# Nanobody swaps against a Megamonas helix-turn-helix domain

Target, a helix-turn-helix domain from Megamonas: MQIEENEYILNYLTETFGIIRNYIEQQSEENKTLKNIINNTNKEVLKRVSPLGLVSASDAALLLGVKSKNTIYSLMDQHILPEVNINSLRMIHIDDIKELIKKQRGISKNDKRDK

Starting nanobody, numbered sequentially: QVQLVESGGGLVQAGGSLRLSCAASGSTSNLFLLGWYRQAPGKQREVVATSGETRPPYYADSVKGRFTISRDNDKNTVDLQMNNLKPEDTADYYCRAVLMLGLLNFEDYWGQGTQVTVSS

Predicted structure:
Amino acid sequence: MQIEENEYILNYLTETFGIIRNYIEQQSEENKTLKNIINNTNKEVLKRVSPLGLVSASDAALLLGVKSKNTIYSLMDQHILPEVNINSLRMIHIDDIKELIKKQRGISKNDKRDK
Amino acid sequence: QVQLVESGGGLVQAGGSLRLSCAASGSTSNLFLLGWYRQAPGKQREVVATSGETRPPYYADSVKGRFTISRDNDKNTVDLQMNNLKPEDTADYYCRAVLMLGLLNFEDYWGQGTQVTVSS
């Protein structure tokens, strides 16, 4: 079963790492094994993306590259990352994750932070 | 440093309307989120509405359909249009700015607050 959610998440990851990913794929055929791992991870995340564009805290942690979903829960508790409650599940809209990544890329282009 | 200045509070009859305004100034290039919180006497501060740069706003359930947040990214202002006000909306209203300092590294700034009183 191929679902449109797989393409959605893959495109999101590609935007974040697109140039680096293409470079790695071009440089090494050992990347066939890495491609399989990446594809399997993307499939697992895409299975969890709901038709409403919602992901779990675990999926959000995976997409943002953090080790613990507790970081995601902290952002939700602070209302920095809006949550959508489905029954007892605390979910995040995928576009809110994209907004975080977009802002981080702007900060990375500016090497100094106002602090 | 970011400075926040709220305005627009006051006394209003139940069913009336008010518009709050918040202007952010200073080092605003890393502004991620602007929002409104409120605190009634004897209660904890609670979220009312928040606005990112491009995403739809978030609203607390108690204000959905009555309040509208709007943000001007050029002026770094965030306004809260409050319609059909109820006595339970009586509170000090605070502007919040969240700056993103790095990947998942945020810093909060708060205004001094503006009082809204809704009489029955």
């Amino acid at each position: 079963m191929q679902i449109e959610e797989n393409e959605y998440i893959l495109n999101y990851l590609t935007e974040t790492f697109g140039i680096i990913r293409n470079y790695i794929e071009q440089q090494s055929e050992e990347n066939k094994t890495l491609k399989n791992i990446i594809n399997n991870t993307n499939k697992e995340v895409l299975k969890r993306v709901s038709p409403l564009g919602l992901v779990s805290a675990s999926d959000a942690a995976l997409l943002l590259g953090v080790k613990s979903k507790n970081t995601i829960y902290s952002l939700m508790d602070q209302h920095i990352l809006p949550e959508v409650n489905i029954n007892s599940l605390r979910m995040i809209h995928i576009d809110d994750i994209k907004e975080l990544i977009k802002k981080q890329r702007g900060i990375s282009k500016n090497d100094k932070r106002d602090k | 440093q970011v400075q926040l200045v709220e305005s627009g509070g006051g006394l209003v009859q139940a069913g009336g309307s008010l518009r709050l305004s918040c202007a952010a100034s200073g080092s605003t290039s890393n502004l991620f989120l602007l929002g409104w919180y409120r605190q009634a006497p004897g209660k904890q501060r609670e979220v009312v509405a928040t606005s990112g740069e491009t995403r739809p706003p978030y609203y607390a359930d108690s204000v959905k359909g009555r309040f509208t947040i709007s943000r001007d990214n050029d002026k770094n202002t965030v306004d809260l249009q409050m319609n059909n006000l109820k006595p339970e909306d009586t509170a000090d209203y605070y502007c919040r700015a969240v700056l993103m300092l790095g990947l998942l590294n945020f810093e909060d700034y708060w205004g001094q607050g503006t009082q809204v009183t809704v009489s029955s």

All structures and changes in binding described here were predicted, not measured.

## Arginine in place of Asn30, isoleucine in place of Leu31

In CDR1, Asn30 grazed target Lys103 and Ile107, and the Leu31 backbone hydrogen-bonded to that lysine. In summary, the pair was a predicted improvement and became the parent. Ile31 kept the bond, while Arg30 formed a salt bridge with target Asp111. That bridge may have helped, though neither swap was isolated.

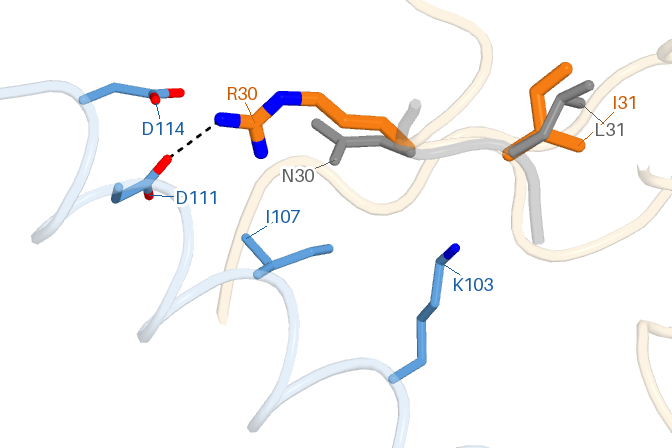
Arg30 and Ile31 near target Lys103 and Asp111, with old side chains gray, new ones orange and target residues blue. Dashes in these pictures mark polar contacts in a single prediction; the text counts only contacts that most of the models share.

## Aspartate in place of Arg30, leucine in place of Tyr58, serine in place of Arg96

Arg30 paired with target Asp111, Tyr58 in CDR2 brushed target His79, and Arg96 in CDR3 hydrogen-bonded to the target's Gln78 backbone. With these swaps, predicted binding went down sharply. No reliable pose emerged; removing two positive charges and adding a negative one probably suited the target's acidic patches poorly.

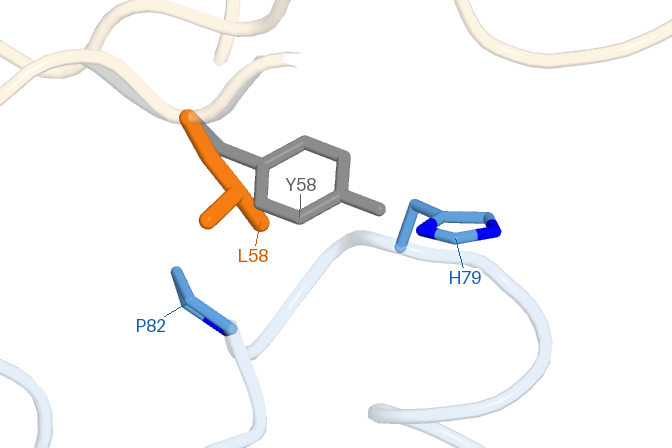
Leucine in place of Tyr58, overlaid on the parent's pose near target His79 and Pro82.

## Tyrosine in place of Phe32, serine in place of Glu53

Phe32 in CDR1 nestled among target Ile80, Glu99, Leu100 and Lys103. Glu53 in CDR2 made a backbone hydrogen bond to that glutamate and a salt bridge with the lysine. The swaps were about neutral for predicted affinity and were not kept. Tyr32 retained most of the packing, and a hydrogen bond from Ser53 to target Glu99 perhaps offset the lost bridge.

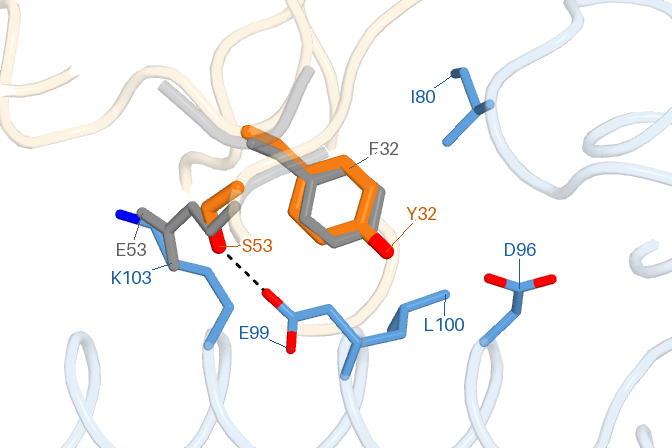
Tyrosine in place of Phe32 and serine in place of Glu53, near target Glu99 and Lys103.

## Leucine in place of Arg30, tyrosine in place of Glu53, serine in place of Arg55

All three original residues formed salt bridges, Arg55 in CDR2 with both target Asp95 and Asp96. The variant's predicted affinity came out far behind the parent's. It could not be placed reliably, plausibly because so much charge pairing disappeared at once.

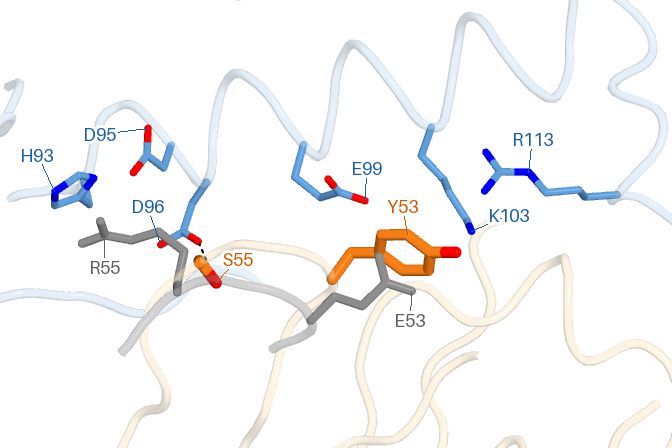
Serine in place of Arg55 and tyrosine in place of Glu53, near target Asp95, Asp96 and Lys103.

## Glutamate in place of Arg55

Arg55 lay against an acidic cluster on a target helix: Asp95, Asp96 and Glu99. This swap amounted to a large predicted setback. No dependable pose remained, and the likely reason was that glutamate replaced two salt bridges with repulsion.

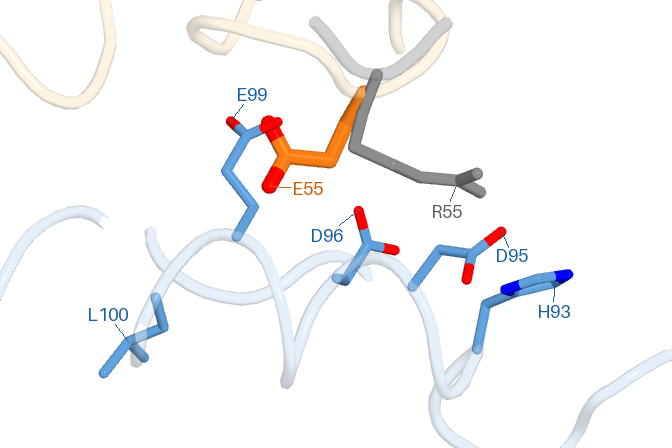
Glutamate in place of Arg55, overlaid on the parent's pose near target Asp95, Asp96 and Glu99.

## Methionine in place of Phe32

The Phe32 ring sat between target Ile80 and the helix carrying Leu100. When methionine went in, modelled binding fell steeply. The complex was too uncertain to interpret, but a flexible chain may have filled this space less well than a flat aromatic ring.

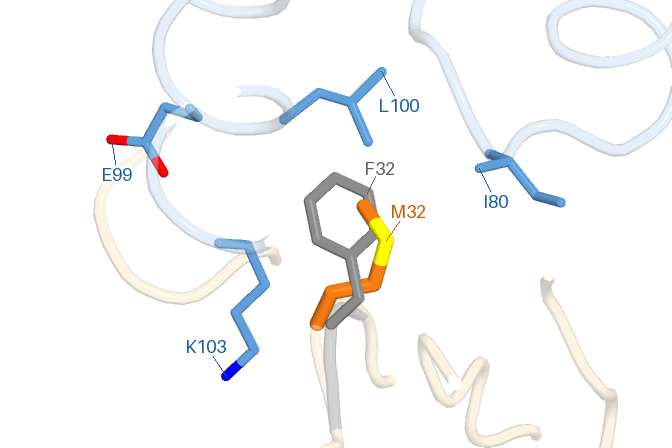
Methionine in place of Phe32, near target Ile80 and Leu100.

## Tryptophan in place of Phe32

Phe32 offered only packing to target Ile80, Glu99, Leu100 and Lys103. The swap enhanced predicted affinity, and this variant became the parent. Trp32 rested against the last three residues and hydrogen-bonded to the target's Ile80 backbone. Its indole probably suited the site by combining a broad ring with a hydrogen-bond donor.

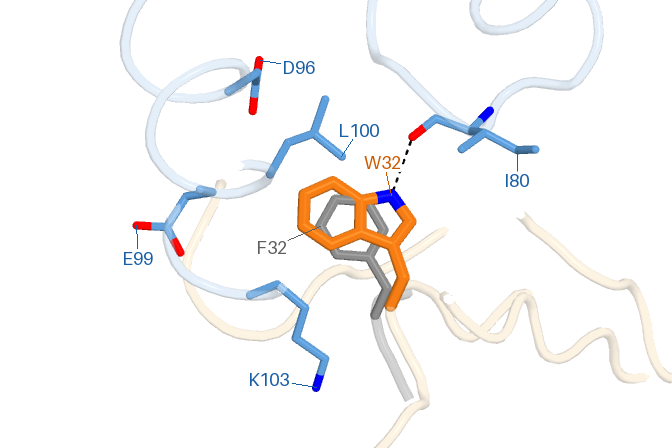
Tryptophan in place of Phe32, near target Ile80, Glu99, Leu100 and Lys103.

## Lysine in place of Ser29, isoleucine in place of Leu33, alanine in place of Arg55

In CDR1, the Ser29 backbone bonded to target Lys103, and Leu33 skimmed target His79 and Ile80. Arg55 held the acidic cluster. Against the parent, computed affinity came out far behind. Lys29 kept the bond and Ile33 leaned on target Ile80, but Ala55 reached only target Pro82, and binder Thr54 lost its hydrogen bond to target Glu99. The missing salt bridges were the likeliest cause.

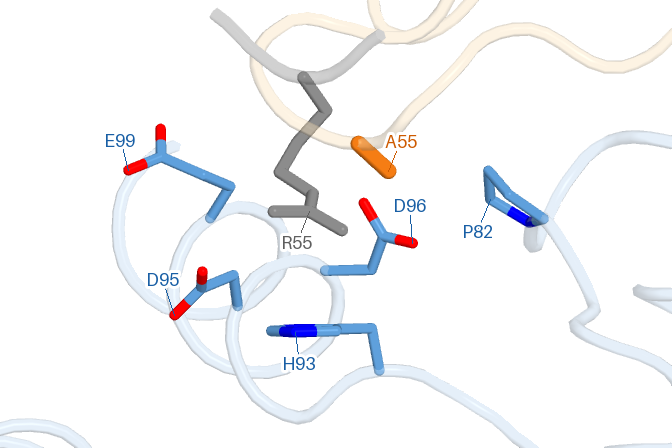
Alanine in place of Arg55, near target Pro82, Asp95 and Asp96.

## Lysine in place of Tyr58

Tyr58 now rested on target His79. Overall, the prediction was a neutral change, and the parent stayed. Lys58 met target Pro82 and hydrogen-bonded to the target's Glu83 backbone, apparently trading one loop contact for others of similar worth.

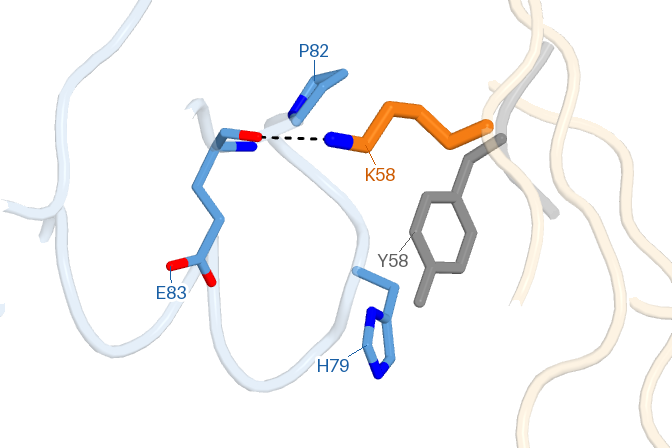
Lysine in place of Tyr58, near target His79, Pro82 and Glu83.

## Lysine in place of Tyr58, phenylalanine in place of Leu103, serine in place of Asp108

Tyr58 touched target His79. In CDR3, Leu103 lay against target Leu100 and Gln104, with a backbone bond to the latter, while Asp108 had no steady partner. With all three swaps, predicted binding went up, making this the parent.

Lys58 again bonded to the target's Glu83 backbone, and Ser108 stayed free. Phe103 covered target Gln104 and Val66, taking over the valine from binder Leu104. Binder Leu33 and Arg55 gained packing against target Ile80 and His93, respectively. Since Lys58 alone had been neutral, the gain may have come from the larger nonpolar ring, the removed negative charge or the combination.

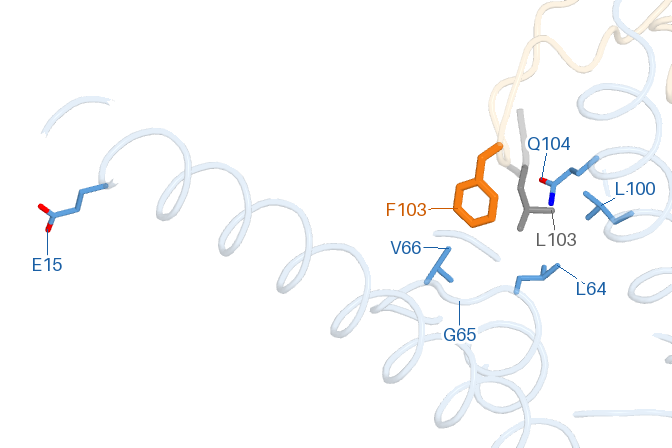
Phenylalanine in place of Leu103, near target Val66, Leu100 and Gln104.

## Asparagine in place of Arg30, phenylalanine in place of Trp32

By now Arg30 only grazed target Lys103 and Ile107, while Trp32 bonded to the target's Ile80 backbone. Restoring the starting residues reduced predicted affinity. Asn30 made little contact, and Phe32 occupied the same site without the indole's hydrogen bond. That loss probably mattered most, despite new backbone bonds from binder Glu53 and Thr54 to target Glu99.

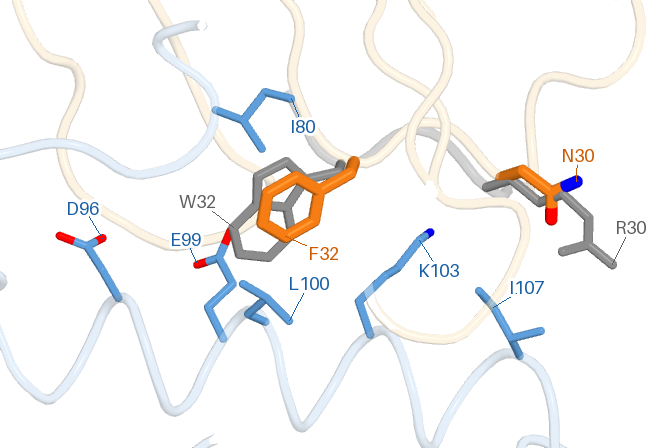
Phenylalanine in place of Trp32 and asparagine in place of Arg30, near target Ile80 and Lys103.

## Phenylalanine in place of Arg30, lysine in place of Arg55, serine in place of Arg96

Arg30 was peripheral, Arg55 engaged target His93 and the acidic cluster, and Arg96 bonded to the target's Gln78 backbone. Predicted affinity trailed far behind the parent's, with no trustworthy pose. Lysine may have been unable to span two aspartates as arginine did, but losing Arg96 could equally have been responsible.

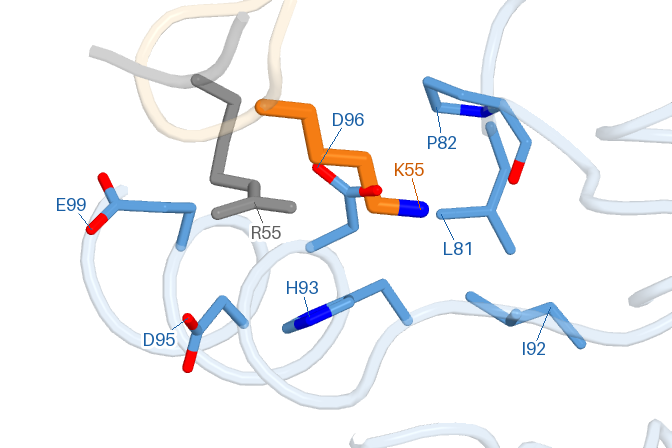
Lysine in place of Arg55, overlaid on the parent's pose near target His93, Asp95 and Asp96.

## Tyrosine in place of Ser27, threonine in place of Val98, leucine in place of Phe106

Ser27 in CDR1 had no stable contact. In CDR3, Val98 and Phe106 pressed on target Ile80, and the ring also reached target Leu75. Together, the swaps were a large predicted setback. Tyr27 found no partner; Thr98 and Leu106 still met target Ile80, but Leu106 fell short of target Leu75. Smaller or more polar side chains probably covered this hydrophobic patch poorly.

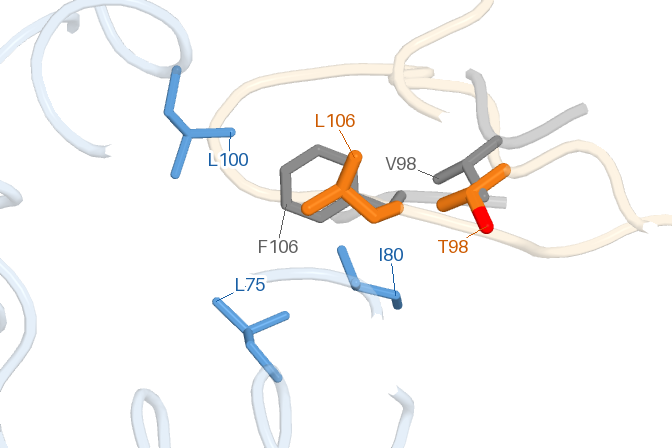
Leucine in place of Phe106 and threonine in place of Val98, near target Leu75 and Ile80.

## Serine in place of Leu104, isoleucine in place of Phe106

Leu104 in CDR3 contacted target Leu64 and Leu100, and Phe106 covered target Leu75 and Ile80. Once both were swapped, computed binding dropped sharply. The pose was unresolved, but the result again suggested that CDR3 needed nonpolar bulk here.

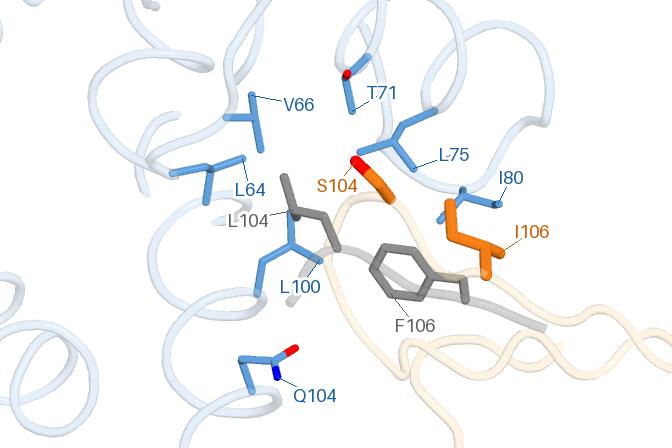
Serine in place of Leu104 and isoleucine in place of Phe106, near target Leu64, Leu75 and Ile80.

## Phenylalanine in place of Trp32, tyrosine in place of Lys58

Trp32 and Lys58 hydrogen-bonded to the target backbone at Ile80 and Glu83. The double swap reduced modelled affinity. Both bonds vanished as Phe32 and Tyr58 resumed their earlier packing, and binder Leu33 lost its hold on target Ile80. The earlier single swaps pointed to tryptophan as the greater loss.

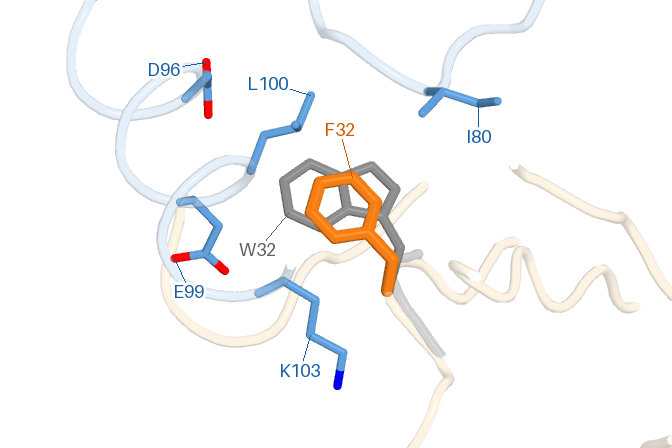
Phenylalanine in place of Trp32, near target Ile80 and Leu100.

## Asparagine in place of Leu33

Leu33 leaned on target Ile80. The variant's predicted affinity came out about even with the parent's, and the swap was not kept. Asn33 hydrogen-bonded to the target's His79 backbone, which perhaps compensated for the lost packing.

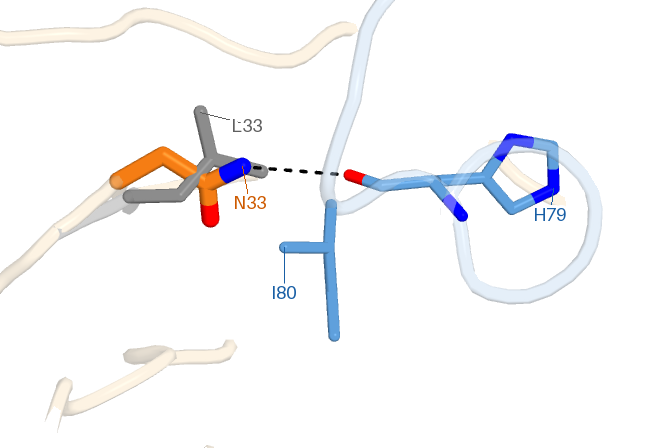
Asparagine in place of Leu33, near target His79 and Ile80.

## Valine in place of Arg30, tyrosine in place of both Trp32 and Arg55

Arg30 brushed the target, Trp32 bonded to its Ile80 backbone, and Arg55 bridged its Asp95 and Asp96. In sum, this was a large predicted setback. Val30 had no steady contact, Tyr32 packed without the hydrogen bond, and Lys58 lost its own bond. Tyr55 lay against target Pro82, Asp96 and Glu99, suggesting that packing could not replace charge pairing.

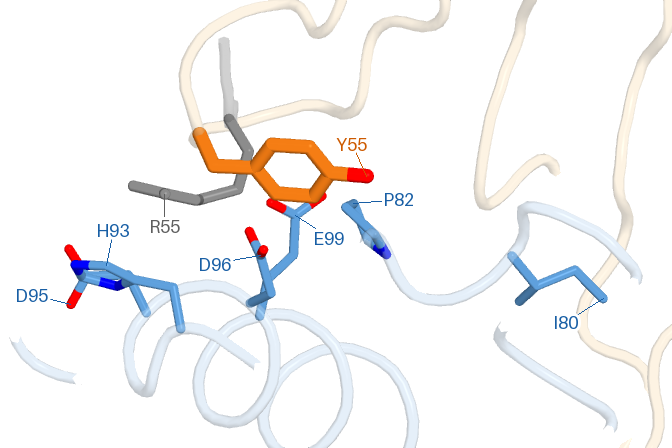
Tyrosine in place of Arg55, near target Pro82, Asp96 and Glu99.

## The final design and what the target favored

The best design carried Arg30, Ile31, Trp32, Lys58, Phe103 and Ser108. It was predicted to bind far better than the start, with a confidently modelled interface.

Final sequence: QVQLVESGGGLVQAGGSLRLSCAASGSTSRIWLLGWYRQAPGKQREVVATSGETRPPKYADSVKGRFTISRDNDKNTVDLQMNNLKPEDTADYYCRAVLMLGFLNFESYWGQGTQVTVSS

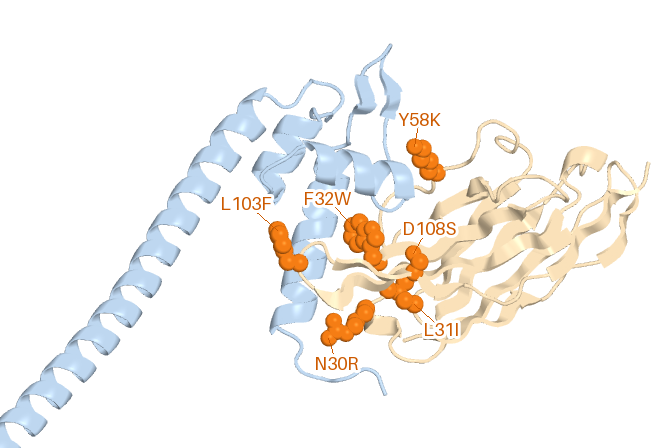
The final complex, with the target pale blue, the binder pale orange and changed side chains as orange spheres.

The predictions favored arginine at binder position 55, facing target Asp95 and Asp96, and an aromatic ring at 32, preferably tryptophan with its bond to the target's Ile80 backbone. In CDR3 they favored nonpolar Val98, Phe103, Leu104 and Phe106 over the target's hydrophobic surface, along with hydrogen-bonding Arg96, although these were changed only in combinations. Binder positions 33 and 58 accepted either packing or hydrogen-bonding side chains.

The changes to avoid were an acidic residue at 55, methionine at 32, and smaller or more polar residues across the hydrophobic face of CDR3. Every variant that gave up Arg55 or Arg96 was predicted to bind far worse.